Side-chain swaps in a minibinder against a Bacteroidota aminotransferase

The starting design is an 89-residue minibinder that meets its target, an aminotransferase from Bacteroidota, with three strands, two helices and several loops. Every structure here is computed, and every gain, loss or tie is an estimate rather than a measurement.

Target sequence, possibly one domain of the protein: MKIISSSGKGNFKLIKNDDEVCELVYTNWFLEKAKAVLNGNNIEIKPKNIWTSKVDIFKNKSQIGDITFNLKGHMVIRLEKENGKEFNYLLKNKAKWKLRFEVFNESEAHQFSLNSVNKWTKLNYDYDVEMADYNSEFEIEELLIYCGYAANLYLAIISAV

Starting binder: MDERTRQLMEAAVEATREYIERKGELEKLESLTASARRVEDDDGEERLVILVFIREKGSPNAPRVLRFAVKSDTVAEFREEFRANLEAL

In silico complex, binder last:
Amino acid sequence: MKIISSSGKGNFKLIKNDDEVCELVYTNWFLEKAKAVLNGNNIEIKPKNIWTSKVDIFKNKSQIGDITFNLKGHMVIRLEKENGKEFNYLLKNKAKWKLRFEVFNESEAHQFSLNSVNKWTKLNYDYDVEMADYNSEFEIEELLIYCGYAANLYLAIISAV
Amino acid sequence: MDERTRQLMEAAVEATREYIERKGELEKLESLTASARRVEDDDGEERLVILVFIREKGSPNAPRVLRFAVKSDTVAEFREEFRANLEAL
């Protein structure tokens, strides 16, 4: 699978076996508000307010989670299933020759990684998805939408130098 | 960095500070900073993007980022466009 930048505004497509599965589109780029449709579900990701980098995740108009930063700069993706059970995923930036994010579940098991491929003149990168021992209550496609958004958010924040 | 870019960054920061002041929330503000990046848009043309970072007291490592692609010919026009986006919050 791949995350392919589809505009200079940070929109991206999720590609599986050369087919587009989903596109994340920023509907308000100023506020980083974005939408996607995945398997008939309407996903919306938008900031809570002007005072934090915390963003809320909505699925079919119901809030199902959020993305936050911890003090070490790792991003925490918190998701809730319909039965009220919560799951947390930790997205860590790893120092290497090129940009890489590693995604872990609550048991610290490595689920997958985003490996940057194209870094020229865009607000975000293209990523090759490298699978690890994936075992999650959520489809990989759904997590990749949230992780792609989180990667864009990370890149914007580190631009502050 | 050229003078126009500096002026755009200053205008964006000033507009953001004025918005926060108008909402009566300056006491929450740790800092306002800006940066500028050149990015390639969908038609291959390079475009300047101004980023504003709002840091809240007690949460300095998780700023709110505002992003605005410069479309205006003048700093004054840019300022008014930036203000309009803030007022739509």
């Amino acid at each position: 699978m791949k995350i392919i930048s589809s505009s200079g505004k940070g929109n991206f497509k999720l590609i599986k076996n050369d087919d587009e599965v989903c596109e994340l589109v920023y509907t308000n780029w100023f506020l980083e508000k974005a939408k996607a449709v995945l398997n008939g579900n309407n996903i919306e990701i938008k900031p809570k307010n002007i005072w934090t980098s915390k963003v809320d995740i909505f699925k079919n108009k119901s809030q199902i989670g959020d993305i936050t930063f911890n003090l070490k700069g790792h991003m925490v993706i918190r998701l809730e299933k319909e039965n009220g059970k919560e799951f947390n995923y930790l997205l860590k930036n790893k120092a290497k020759w090129k940009l890489r994010f590693e995604v872990f579940n609550e048991s610290e098991a490595h689920q997958f990684s985003l490996n940057s491929v194209n870094k020229w003149t865009k607000l975000n990168y293209d990523y090759d998805v490298e699978m690890a021992d994936y075992n999650s209550e959520f489809e990989i496609e759904e997590l990749l939408i949230y992780c792609g958004y989180a990667a864009n958010l990370y890149l914007a924040i580190i631009s502050a130098v | 960095m050229d003078e126009r870019t500096r002026q755009l960054m200053e205008a964006a920061v000033e507009a953001t500070r004025e918005y926060i002041e108008r909402k009566g929330e300056l006491e929450k503000l740790e800092s306002l900073t800006a940066s500028a990046r050149r990015v390639e848009d969908d038609d291959g043309e390079e475009r300047l993007v101004i980023l504003v970072f709002i840091r809240e007291k007690g949460s300095p490592n998780a700023p709110r980022v505002l992003r605005f692609a410069v479309k205006s010919d003048t700093v004054a026009e840019f300022r008014e466009e930036f203000r309009a986006n803030l007022e739509a919050l």

Residues belong to the binder unless marked as the target's. I20, E25, K28, L29, I54 and E56 surround target W51, and R64 hydrogen-bonds to the backbone of the same target loop. L66 and F68 on strand 3 join F82, N85 and L86 on helix 2 around target F30. R67 lies against target W29 and forms a salt bridge with target E32. F53 and V65 cover the target helix around I157, while strand 1 runs past target L123 and T121. Each round edits the best design so far, the incumbent.

Round 1. The predicted effect of E25L/F53W is reduced target engagement, so the starting design stays. Leucine still touches target W51 but cannot accept the hydrogen bond that glutamate did. On strand 2, the larger W53 trades target S159 for target V161, and S35 loses its bond to the target S159 backbone. Either lost polar contact could matter.

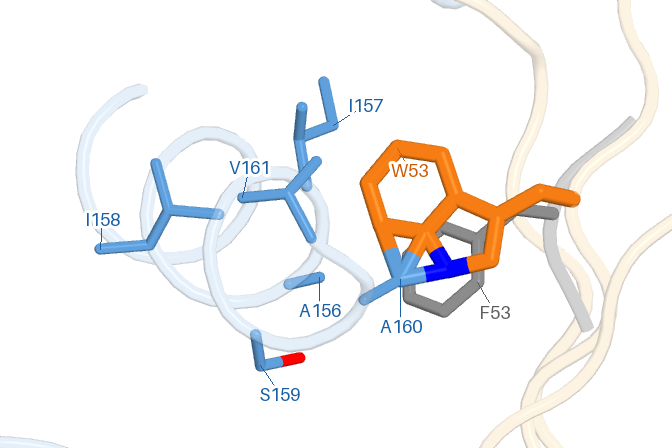
F53W beside target I157, S159, A160 and V161, with the old side chain gray, the new one orange and target residues blue. Here and below, any dashes link polar atoms that lie close in one sampled model; the text goes by what most predictions agree on, which may be fewer bonds.

Round 2. With A62L/P63N/N85I, computed binding comes out weaker than the incumbent's. Loop positions 62 and 63 leave target F69 and I157 for target S53, where L62 makes a backbone hydrogen bond. F53 also slips off target I157, while I85 keeps the contact with target F30. Uncovering nonpolar surface plausibly costs more than the new bond returns.

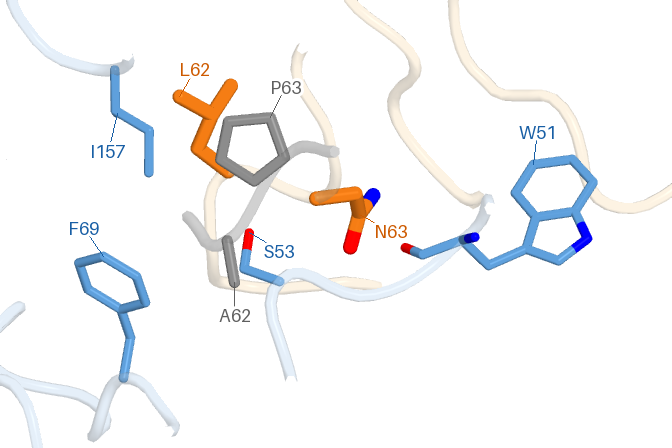
A62L/P63N near target S53, F69 and I157.

Round 3. V39I/R67K is predicted to be a large improvement and becomes the incumbent. On strand 1, the longer I39 leaves target L123 for target K9, W29 and T121. E40 gains a backbone bond to target G8 as D42 loses its own bond there, and D41 forms a salt bridge with target K9. K67 retains the contact with target W29 and the salt bridge to target E32. A better seat for strand 1 may explain the gain, though the swaps cannot be separated.

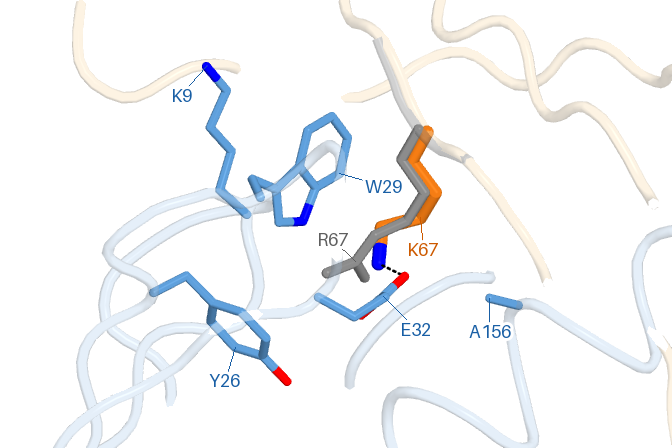
R67K with target K9, Y26, W29 and E32.

Round 4. In the E56Q/K67R variant, modelled recognition of the target is poorer, and both swaps are dropped. Q56 on strand 2 still touches target W51. The restored arginine adds a hydrogen bond to the target W29 backbone, but I39 loses target T121 and D41 loses its salt bridge to target K9. The bulkier guanidinium group may gain locally while unsettling strand 1.

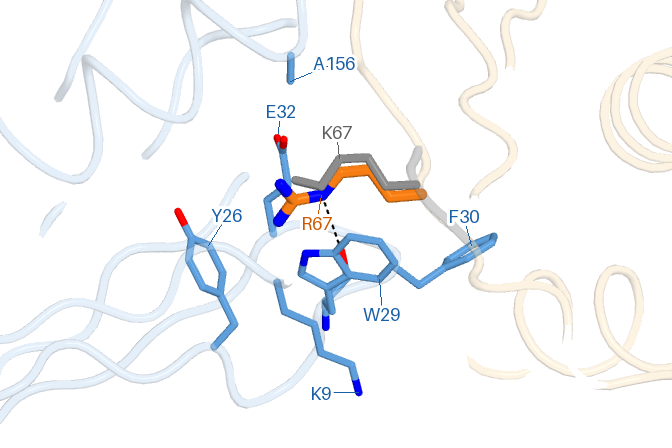
K67R beside target W29, F30 and E32.

Round 5. K28F/V49I/R64L is expected to impair binding severely and is discarded. F28 and I49 keep their respective partners, target W51 and W29. L64 still meets target P47 and I50 but lacks arginine's hydrogen bonds to the backbone of target L31 and N49, suggesting that this site needs donors as well as bulk. The links from E40 and D41 to target G8 and K9 also disappear.

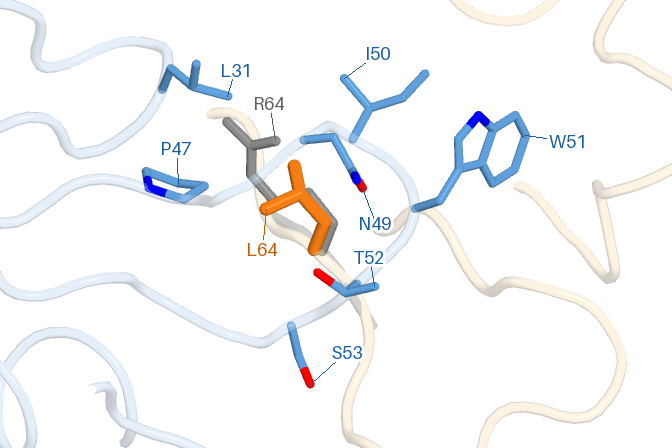
R64L among target L31, P47, N49, I50 and T52.

Round 6. Engineered into the incumbent, A12G/A62P tightens predicted binding and is carried forward. Position 12 on helix 1 has no lasting target contact as either residue. P62 rests on target F69 and I157, as alanine did, but gives up backbone bonds to target S53 and F69. The contacts do not explain the gain, although proline may help by stiffening the loop.

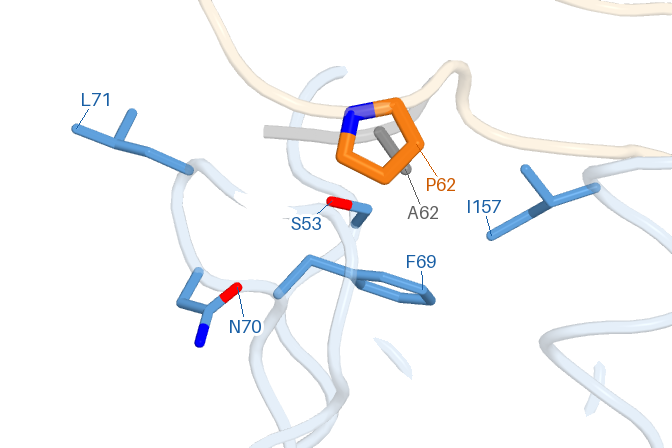
A62P near target S53, F69, N70 and I157.

Round 7. The computed effect of E40D/I54F/K67R is sharply reduced engagement, and the incumbent stands. D40 keeps the backbone bond to target G8, and F54 stays against target I50 and W51. R67 bonds to the target W29 backbone and touches target E32, but the salt bridge is gone. That loss may contribute, as could crowding from the new ring at 54.

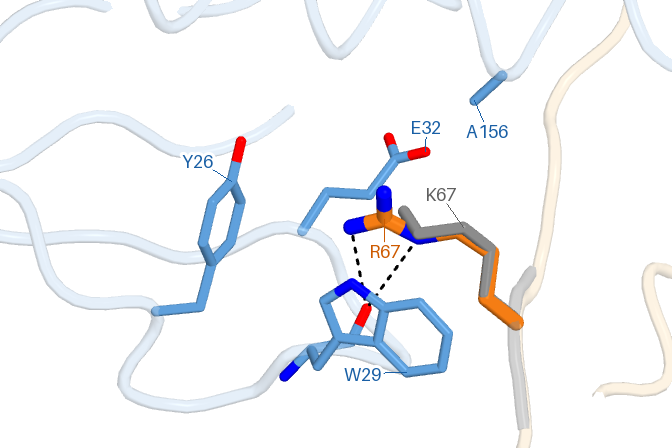
K67R with target Y26, W29, E32 and A156.

Round 8. With N61D/L66F/L89A, predicted binding comes out stronger, giving a new incumbent. Where loop residue N61 only grazed target S53, D61 hydrogen-bonds to target T52. F66 reaches beyond target F30 to target L31 and I50, while the smaller A89 releases target I50 and keeps target L31. The ring may fill space that L89 vacates, but the new polar contact is an equally reasonable explanation.

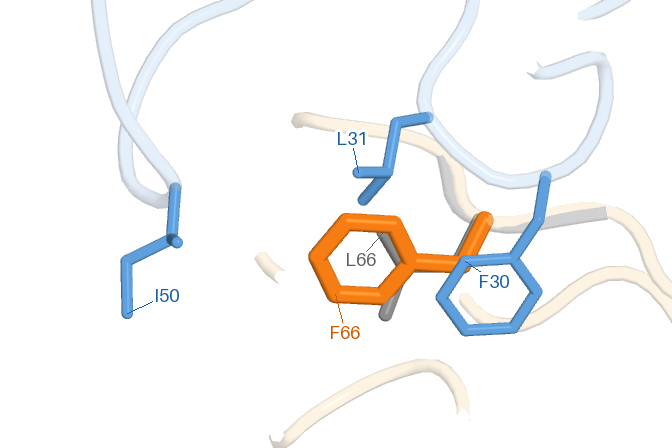
L66F beside target F30, L31 and I50.

Round 9. S35T/E56Q/A69E is a predicted setback and is not kept. On strand 3, E69 turns a glancing contact with target K9 into a salt bridge, and Q56 stays on target W51. However, T35 lacks serine's hydrogen bond to the target S159 backbone, and I39 loses target G8 and W29. The added charge pair may come at the expense of strand 1's fit.

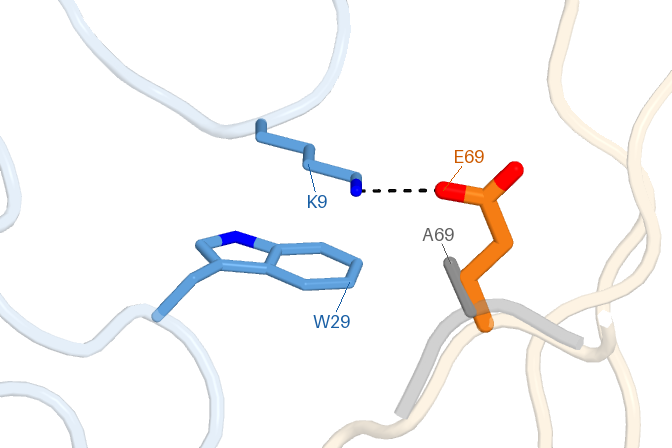
A69E beside target K9 and W29.

Round 10. In the S35T/V49A/F66L variant, computed recognition is about level, so the incumbent remains. T35 again loses the bond to target S159, A49 on strand 2 still reaches target W29, and L66 retreats to target F30 alone. New contacts, including I54 with target I50 and L51 with target L123, may compensate. Neither the S35 bond nor the F66 ring appears indispensable.

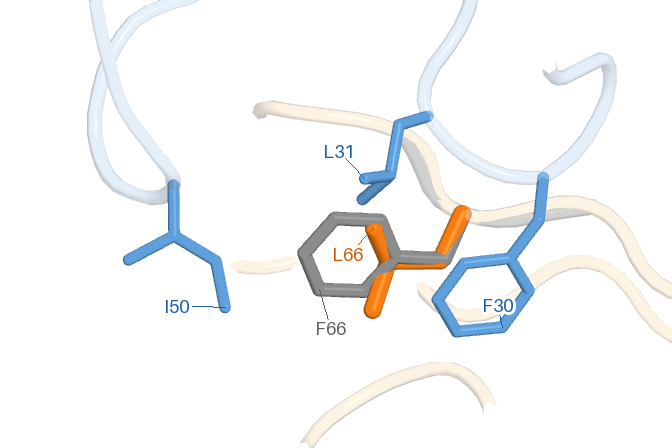
F66L with target F30, L31 and I50.

Round 11. L26E/E56Q/A69E is expected to impair binding and is set aside. Loop position 26 makes no stable target contact before or after, and Q56 keeps target W51. E69 again pairs with target K9 while I39 loses target G8. The salt bridge has now come with a poorer result twice, though with E56Q present both times.

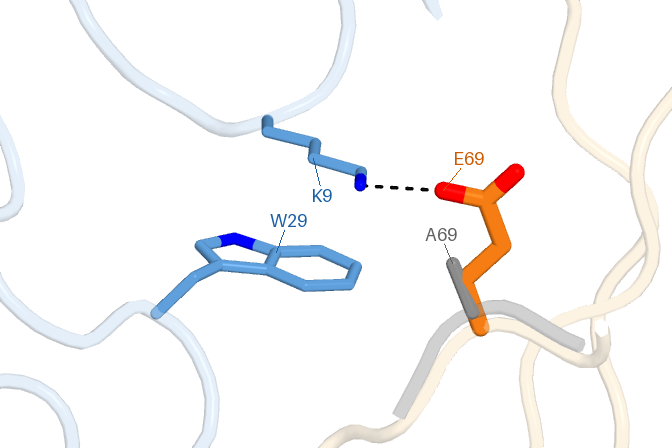
A69E and its target neighbors K9 and W29.

Round 12. Built into the incumbent, E56Q/F68A roughly preserves predicted binding but is not adopted. Q56 still touches target W51, and even alanine at 68 reaches target F30, so the ring there seems dispensable. Unless the swaps cancel, E56Q is also mild, which shifts suspicion toward K67R in round 4 and A69E in rounds 9 and 11.

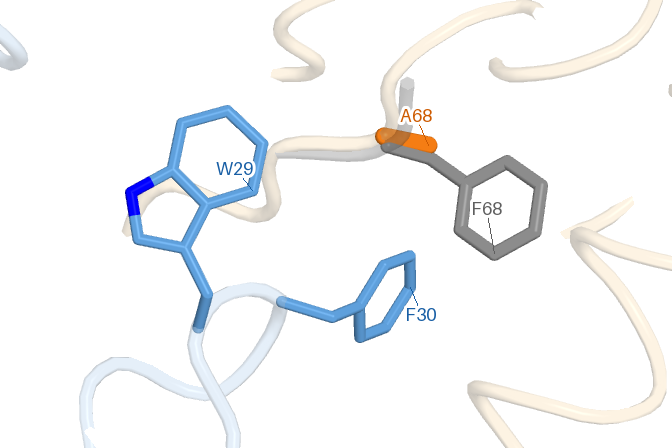
F68A beside target W29 and F30.

Round 13. The modelled effect of V49A/K67G is a steep fall in engagement, and the pair is rejected. G67 makes a backbone bond to target F30 but has no side chain to cover target W29 or pair with target E32. A49 loses target W29 too. Since V49A is tolerated in round 10, removing the lysine is the likelier cause, perhaps compounded by glycine's flexibility in a strand.

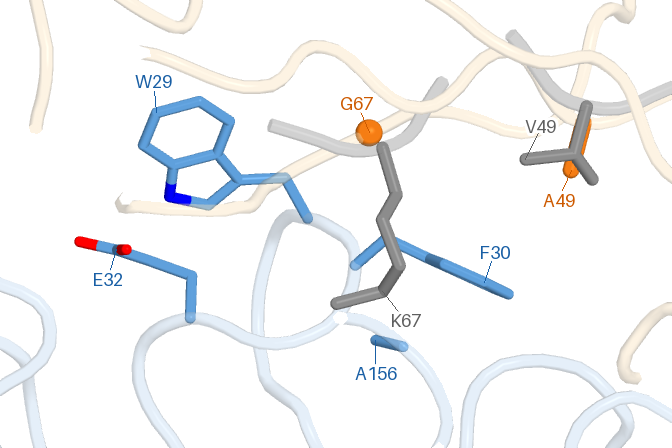
V49A/K67G near target W29, F30 and E32.

Round 14. With F66L/F68A/F82W, computed binding comes out stronger, and this becomes the incumbent. L66 gives up target L31 and I50, A68 only brushes target W29 and F30, and W82 sets a larger ring against target F30 from helix 2. Elsewhere, I54 regains target I50 and R64 adds a salt bridge to target E32. Smaller side chains on strand 3 may make room for the tryptophan, but the gain belongs to the combination.

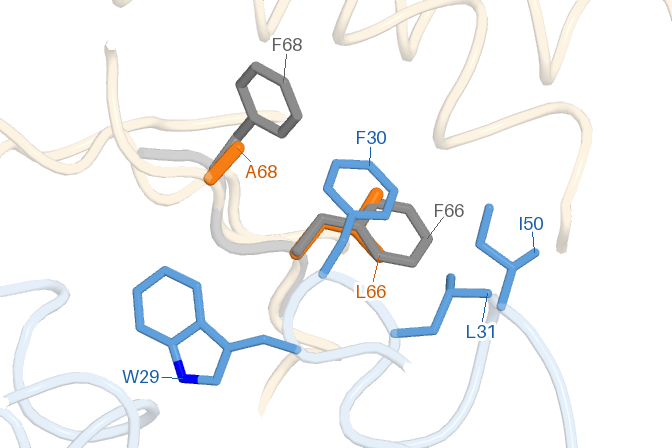
F66L/F68A with target W29, F30, L31 and I50.

Round 15. L66V/K67L is predicted to be a major setback, leaving the incumbent in place. V66 still meets target F30. L67 lies against target W29 and E32 but cannot form a salt bridge, so the acid now has a nonpolar neighbor. E40 also loses its backbone bond to target G8. Hydrophobic contact alone appears insufficient at 67.

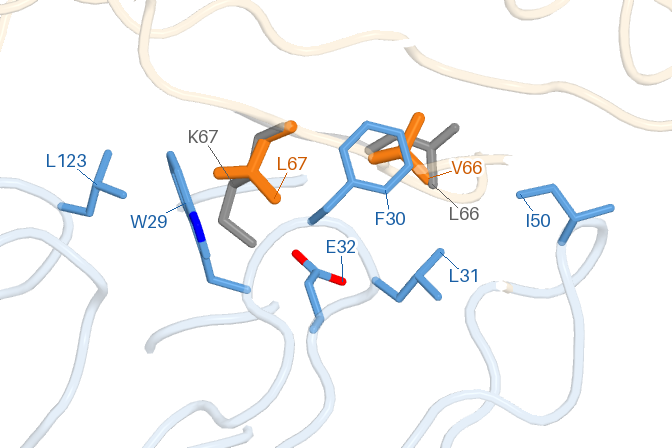
L66V/K67L near target W29, F30, L31 and E32.

Round 16. In the R37Y/L66Y variant, predicted recognition is poorer, and neither swap is kept. On strand 1, Y37 settles against target L123, which arginine only skimmed, and Y66 adds target L31 to its contact with target F30. Meanwhile I39, E40 and D41 lose contacts with target G8 and K9. The added rings may shift the binder away from that loop.

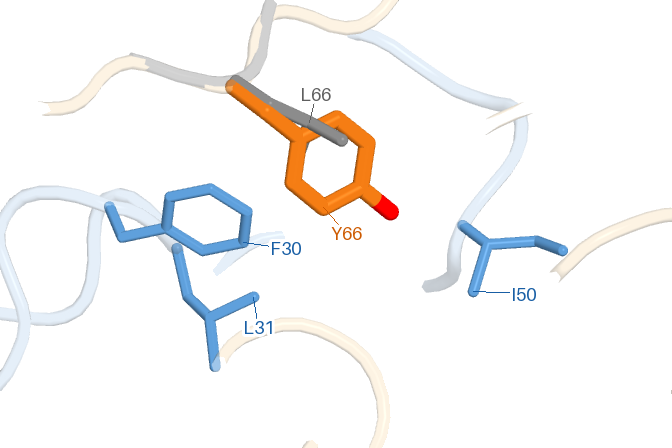
L66Y beside target F30, L31 and I50.

Round 17. L51T/R55E is expected to impair binding greatly and is dropped. Both strand 2 positions make only marginal contact before and after, 51 near target S159 and 55 moving from target A160 to target W51. Those contacts do not explain so large a loss. The effect may be indirect, through sheet packing or charge, since E40 and D41 again let go of target G8 and K9.

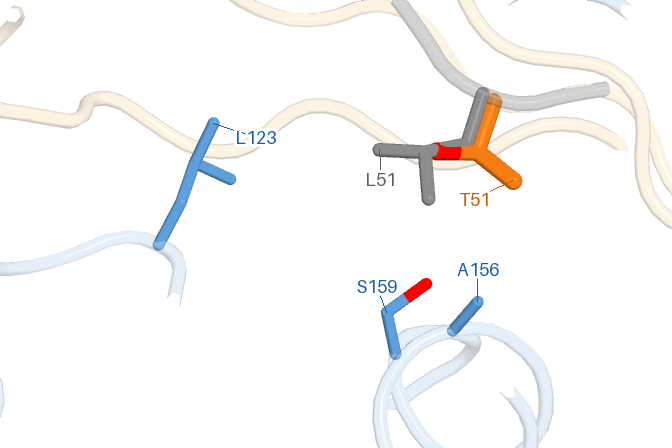
L51T near target L123, A156 and S159.

Round 18. Introduced into the incumbent, E40S/D42H/W82I loosens modelled binding and is not retained. S40 loses the backbone bond to target G8, H42 loses aspartate's hydrogen bond to target S7, and D41 between them parts from target K9. I82 still touches target F30 with a smaller side chain. Removing acids near a target lysine may weaken the attraction, though lost bulk at 82 could also count.

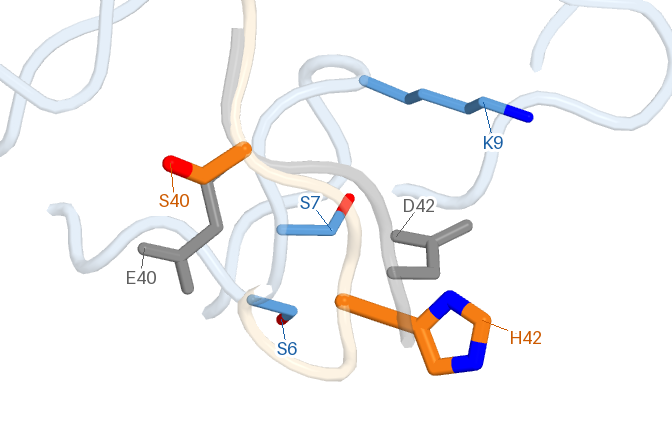
E40S/D42H beside target S6, S7 and K9.

The best design overall is the round 14 incumbent, carrying A12G/V39I/N61D/A62P/R67K/F68A/F82W/L89A, with position 66 back at leucine. Its predicted binding is far better than that of the start, and its interface is modelled with confidence.

Final binder: MDERTRQLMEAGVEATREYIERKGELEKLESLTASARRIEDDDGEERLVILVFIREKGSPDPPRVLKAAVKSDTVAEFREEWRANLEAA

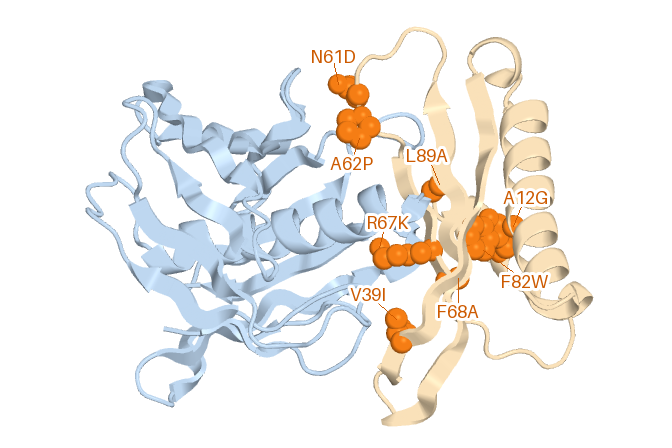
The whole final complex, with the target pale blue, the binder pale orange and side chains that differ from the start as orange spheres.

The predictions favor lysine at 67, whose aliphatic stem lies on target W29 while its charge meets target E32. Every variant replacing it with arginine, leucine or glycine fares worse, though always alongside other swaps. They also favor I39, E40, D41 and D42 along target S7, G8 and K9, which supply a branched nonpolar side chain, backbone pairing and acidic partners. Weakened contact with this loop recurs among the poorer designs, even when the swaps lie elsewhere.

Around target F30, the favored arrangement is tryptophan at 82 with leucine at 66 and alanine at 68. The target loop bearing I50 and W51 is best served by nonpolar cover from Y19, I20, L29 and I54, a hydrogen-bond acceptor at 25, and arginine at 64 to bond to its backbone. Nearby, D61 ends up paired with target K54, while F53, P62 and V65 give target I157 a hydrophobic surface.

The predictions argue against combinations that trade polar anchors for leucine, remove P63 or disturb L51 and R55. They also give no reward to variants with an acid at 69 or tyrosines at 37 and 66, whose new contacts come with a looser hold on target G8.